Engineer: How does a binder cover a greasy patch bordered by charges of both signs? That is the problem at this site on Sperm flagellar protein 1.

The target is: MANRELDEESLQELYGWVDAIPLSRPKKNITRDFSDGVLAAEVVKFYFPKMVEMHNYVPANSTQQKLSNWGHLNRKVLNKLNFSIPEDMIRKIVQCTPGMVELVLLPLRQKIEEKQKQSKVSLHRCVPQFPRFQNRPARPSQRVGGG

The starting helical minibinder is: MSSRRLERIIRFAIRIIRRVIREIRRLIRRIRNAGNGSRGERRRERRYLRQLISNLRVLEQFLRFLLREYAEQQQ

Analyst: Its two helices set nonpolar side chains against the patch and polar ones along the border. Every structure and change in binding discussed here is predicted, not measured.

Engineer: Is S3L/I16V/N55D/F65V a gain-of-affinity combination?

Analyst: Yes, predicted affinity improves, and this becomes the parent sequence. On binder helix 2, Asp55 turns a hydrogen bond with target Lys92 into a salt bridge. On helix 1, Val16 gives up packing against target Gly99 and Leu103, merely grazing Pro98. Binder positions 3 and 65 lack stable contacts before and after. The charge pair may help, but the binder also shifts, and no change can take sole credit.

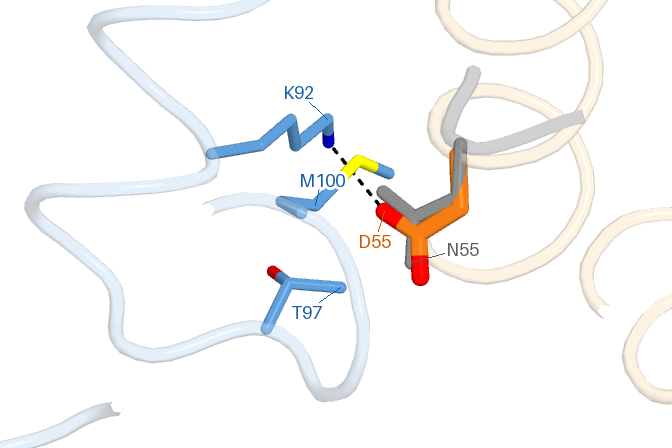
N55D, with the old side chain gray, the new one orange, and target Lys92, Thr97 and Met100 blue. Dashes in these pictures mark polar contacts in a single prediction; the discussion ignores those that don't recur across predictions.

Engineer: Is I9Y likely to make the binder stickier?

Analyst: No, it is predicted to be far less sticky. Ile9, on binder helix 1, rests against target Leu106 and Pro107. With tyrosine, no reliable placement emerges, perhaps because the ring is too bulky there.

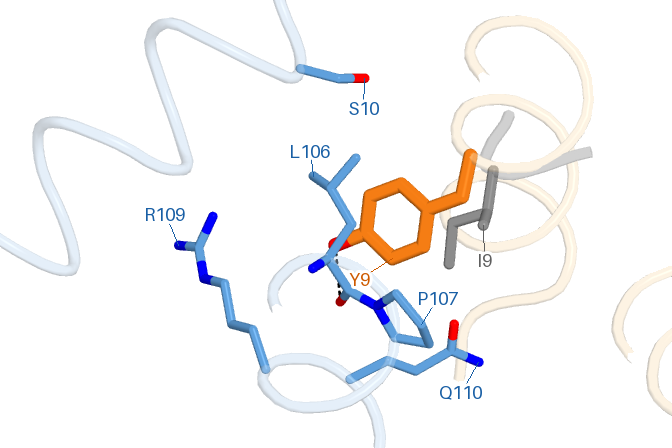
I9Y beside target Leu106, Pro107 and Gln110.

Engineer: Does F12L/R15K/S54Q/E69F reduce the binder's hold?

Analyst: Yes, the modelled hold is greatly reduced. In the parent sequence, Phe12 lies against target Leu11, Glu102 and Leu103, and Arg15 brushes target Asp7. Binder Ser54 hydrogen-bonds to target Lys92, and binder Glu69 pairs with target Lys111. This design has no dependable bound structure, so the cause stays unclear.

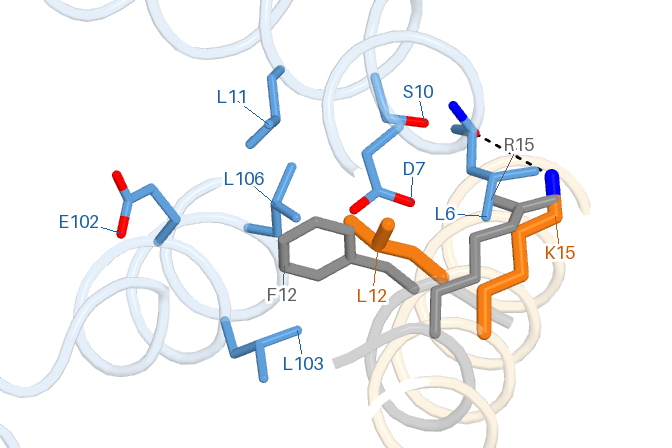
F12L/R15K near target Asp7, Leu11, Glu102 and Leu103.

Engineer: Does M1Q improve complementarity at the interface?

Analyst: No, computed binding is about the same, and the parent sequence stays. Met1, at the binder's tip, touches target Pro107 and Gln110 and makes a backbone hydrogen bond to Glu114. Glutamine keeps no lasting contact, which suggests these interactions contribute little.

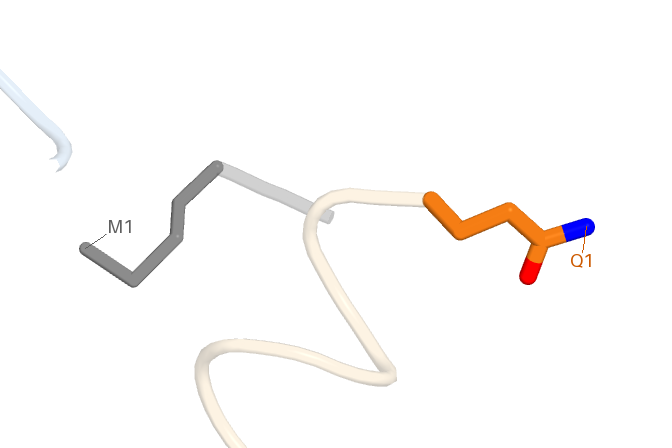
M1Q, with the old binder overlaid on the new pose and no target residue close enough to draw.

Engineer: Does E69M lose or gain affinity relative to the parent sequence?

Analyst: It gains a great deal of predicted affinity and is carried forward. Position 69, on binder helix 2, trades its salt bridge with target Lys111 for packing against Phe83, Pro107 and that same lysine. Binder Phe62 and Leu66 also reach target Val104 and Pro107, respectively. The binder's Met1 and Arg5 lose some packing, while its Ser2 gains a backbone hydrogen bond to target Gln110. Burying nonpolar surface plausibly pays more here than a charge pair competing with water.

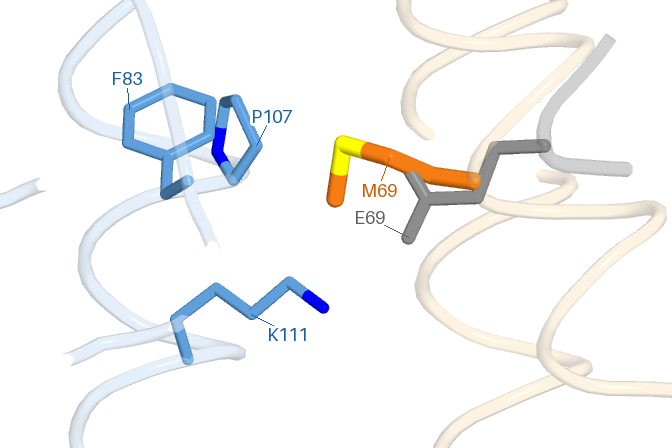
E69M with target Phe83, Pro107 and Lys111.

Engineer: Does R5E/R19Q/M69Q/Q73M bring a gain in affinity?

Analyst: No, it lowers predicted affinity. Binder Glu5 touches target Gln110, shedding arginine's salt bridge to Glu113 along with its like-charge encounter with Arg109. Binder Gln19 exchanges a salt bridge with target Asp7 for contact with Leu6. Position 69 loses its packing, and position 73 its hydrogen bond to target Glu114. The binder shifts too, so blame is hard to assign.

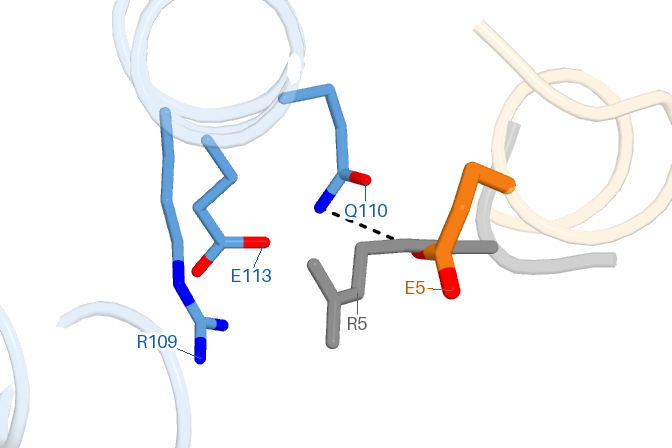
R5E near target Arg109, Gln110 and Glu113.

Engineer: Is R8V/R15L/L59N/F62E likely to be stickier?

Analyst: No, it is expected to be much less sticky, and it sits differently. Binder positions 8 and 15 lose salt bridges to target Glu13 and Asp7; the valine now meets target Leu6, and the leucine target Glu8 and Leu11. On helix 2 of the parent sequence, Leu59 covers target Met100, and Phe62 spans target Pro86, Met89, Leu103, Val104 and Pro107. Their replacements instead hydrogen-bond to the target's Cys96 backbone and Thr97. Polar groups probably suit the greasy centre poorly, although neither change is isolated.

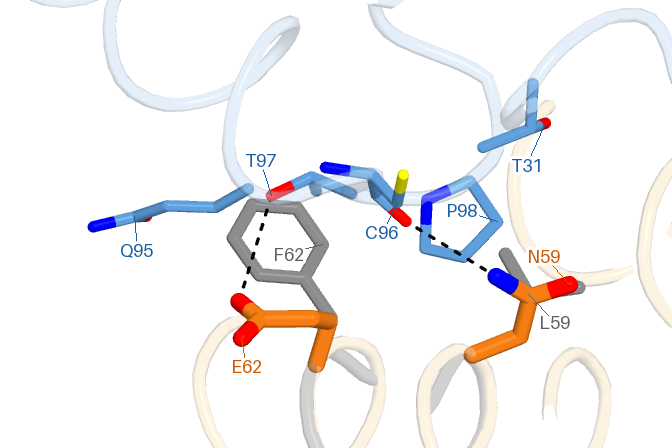
L59N/F62E near target Cys96, Thr97 and Pro98, with the old binder overlaid on the new pose.

Engineer: Does M69D loosen the hold?

Analyst: Yes, the predicted hold is far weaker. Aspartate loses methionine's packing against target Phe83, Pro107 and Lys111, and contacts from binder Met1 and Arg5 to target Gln110 do not compensate. It seems too polar for that surface and too short to pair with the lysine as glutamate does.

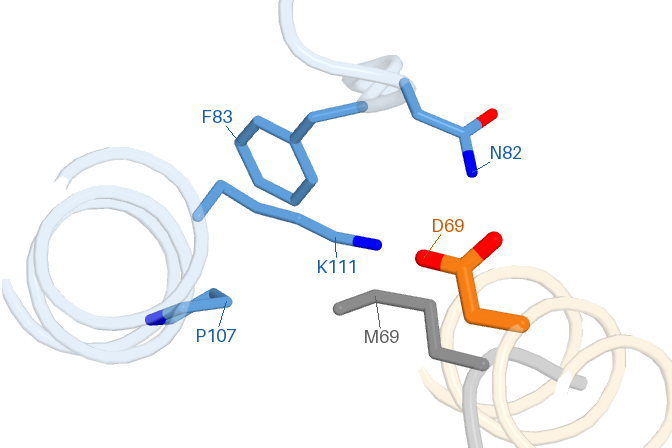
M69D with target Phe83, Pro107 and Lys111.

Engineer: Does F12I improve complementarity?

Analyst: Yes, modelled binding improves, and the change joins the parent sequence. On binder helix 1, Ile12 keeps contact with target Asp7 and Leu106 but leaves Leu11 and Leu103. The contacts alone don't explain the gain; a more compact side chain may simply fit more easily.

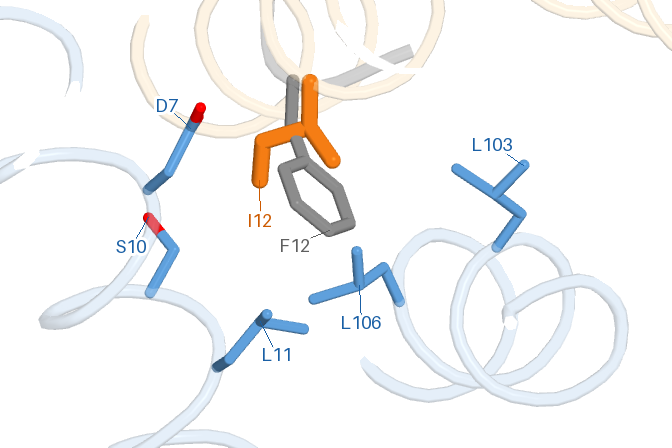
F12I among target Asp7, Leu11, Leu103 and Leu106.

Engineer: Does Q73M lose or gain affinity?

Analyst: Neither, to judge by the prediction, so it is not kept. Near the end of binder helix 2, Gln73 hydrogen-bonds to target Glu114, whereas methionine only skims that residue and Gln110. This peripheral bond appears dispensable.

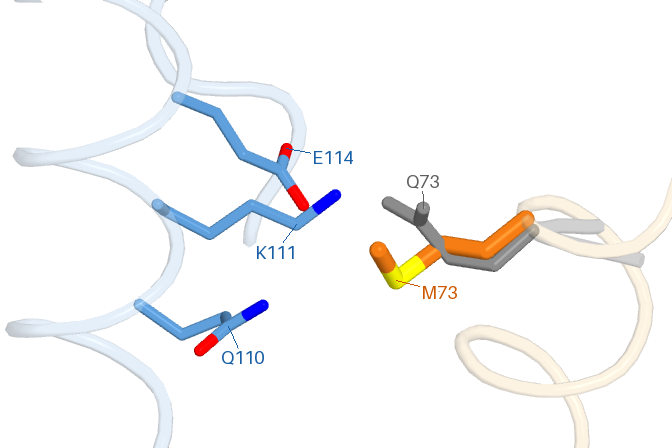
Q73M near target Gln110, Lys111 and Glu114.

Engineer: Is A13R/L59M/Q61K/M69I a gain-of-affinity design?

Analyst: No, computed affinity falls sharply, and the binder's placement becomes uncertain. In the parent sequence, Ala13 grazes target Leu103, Leu59 meets target Met100, Gln61 lies on target Pro86, and Met69 covers target Phe83 and Lys111. A long, charged arginine beside the nonpolar centre could be disruptive, but any of these changes might contribute.

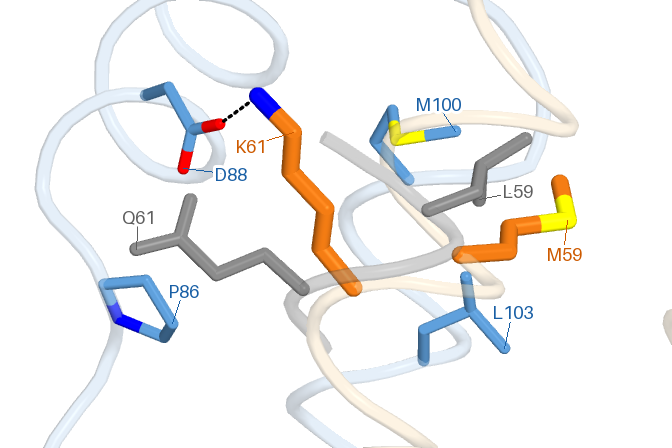
L59M/Q61K with target Pro86, Asp88, Met100 and Leu103.

Engineer: Is S54G likely to add stickiness?

Analyst: No, the design is predicted to be less sticky. Binder Ser54 hydrogen-bonds to target Lys92, which glycine hardly reaches. Losing that bond may account for it, and glycine's flexibility could also loosen helix 2.

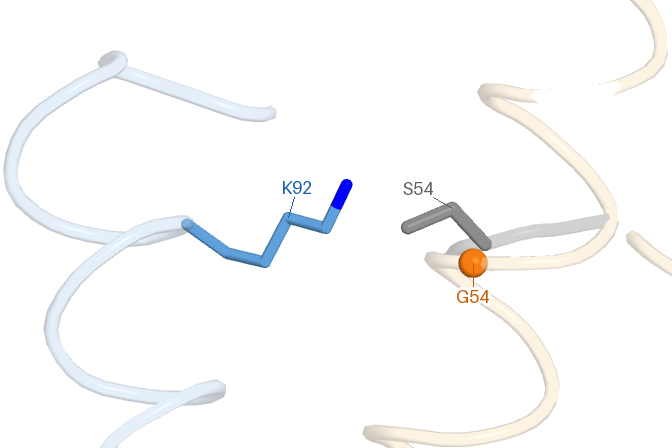
S54G beside target Lys92.

Engineer: Does V58R weaken the binder's grip?

Analyst: Yes, the expected grip is much weaker, with no trustworthy bound arrangement. Val58, on binder helix 2, nestles among target Asp88, Met89 and Lys92. Arginine could in principle pair with the aspartate, but it probably crowds this spot and repels the lysine.

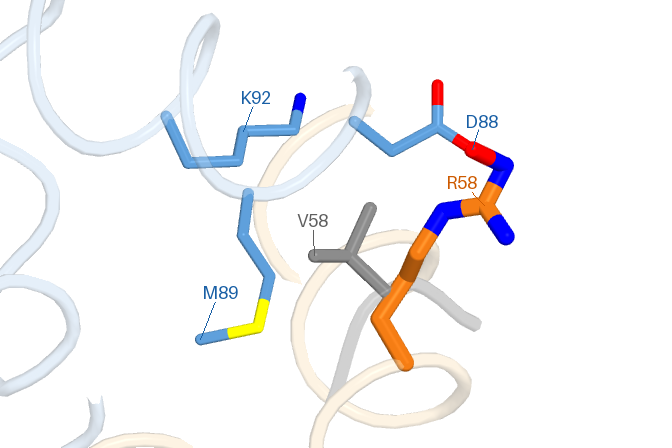
V58R among target Asp88, Met89 and Lys92.

Engineer: Does R11Y make the surfaces more complementary?

Analyst: No, predicted binding is essentially unchanged, and arginine stays. On binder helix 1, Arg11 just brushes target Leu6, while tyrosine leans on target Asn3 and hydrogen-bonds to it. A bond at this edge may be worth little more than one to water.

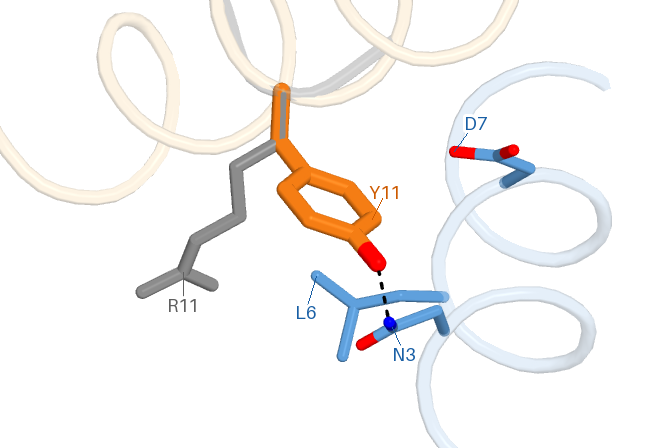
R11Y near target Asn3, Leu6 and Asp7.

Engineer: Does A13G/R15Y/L59Q/L66V lose or gain affinity?

Analyst: It loses heavily in predicted affinity and cannot be placed with confidence. Tyrosine cannot preserve the salt bridge from binder Arg15 to target Asp7, and that arginine also bonds to the target's Asn3 backbone. The other changes shrink or add polarity to side chains facing target Leu103, Met100 and Pro107. Poorer nonpolar coverage is a reasonable guess, without a single culprit.

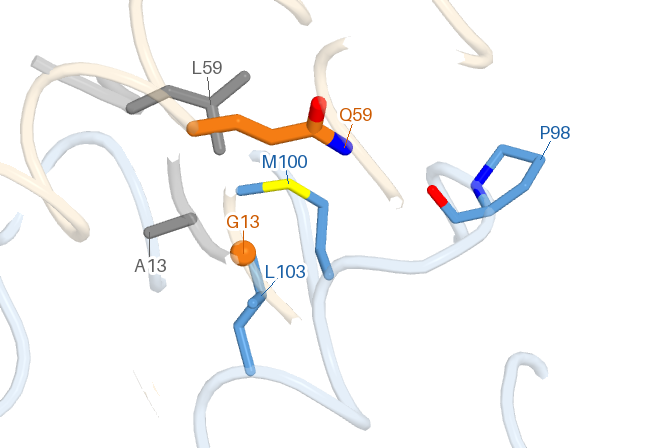
A13G/L59Q with target Pro98, Met100 and Leu103.

Engineer: Does I9V/A13F/L59K/Q73W raise affinity?

Analyst: No, modelled affinity drops steeply. Binder Val9 retains target Leu106 and Pro107 and adds Gln110. Binder Phe13 presses on target Leu103, and binder Lys59 on both Met100 and Leu103. The tryptophan swaps a hydrogen bond to target Glu114 for packing, and binder Ile12 picks up target Ser10. Added contacts don't explain a loss, though burying lysine's charge might.

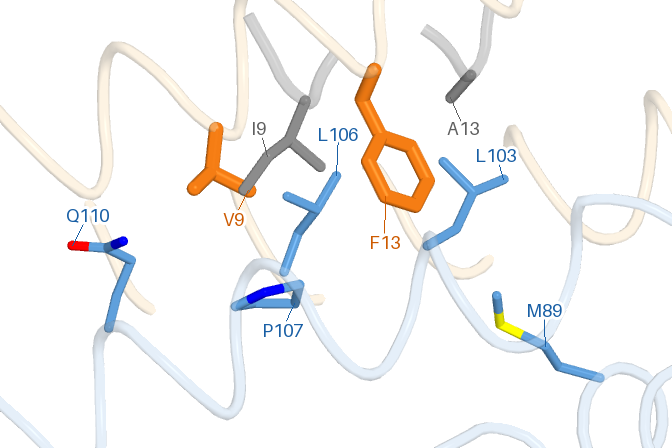
I9V/A13F near target Leu103, Leu106, Pro107 and Gln110.

Engineer: Which design is best overall?

Analyst: The one carrying S3L/F12I/I16V/N55D/F65V/E69M. It is predicted to bind far better than the start, with a confidently modelled interface.

Its sequence is: MSLRRLERIIRIAIRVIRRVIREIRRLIRRIRNAGNGSRGERRRERRYLRQLISDLRVLEQFLRVLLRMYAEQQQ

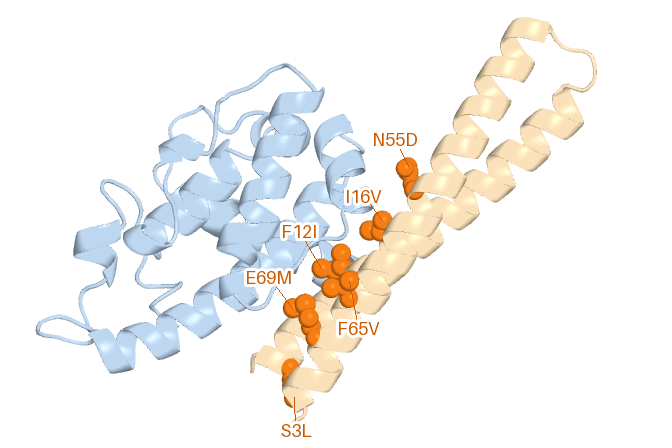
The whole final complex, with the target pale blue, the binder pale orange, and side chains that differ from the start as orange spheres.

Engineer: What does this target want from a binder?

Analyst: The predictions favor a broad nonpolar face. Binder Val58, Leu59, Phe62 and Leu66 cover the target around Met89, Met100, Leu103 and Pro107. Methionine at binder position 69 extends that face to target Phe83 and Lys111, doing far better than either acidic residue. At binder positions 9 and 12, beside target Leu106, isoleucine is preferred to the aromatic tried at each.

Around the border, the favored design meets target Lys92 with Ser54 and Asp55, and target acids with Arg5 and Arg15, although only the serine's contribution is isolated. Binder positions 1, 11 and 73 tolerate the single changes tried. The predictions argue against tyrosine at 9, glycine at 54, arginine at 58 and acids at 69. Less certainly, since they appear only in combinations, polar or charged residues at 59 and 62 and bulky ones at 13 are also worth avoiding.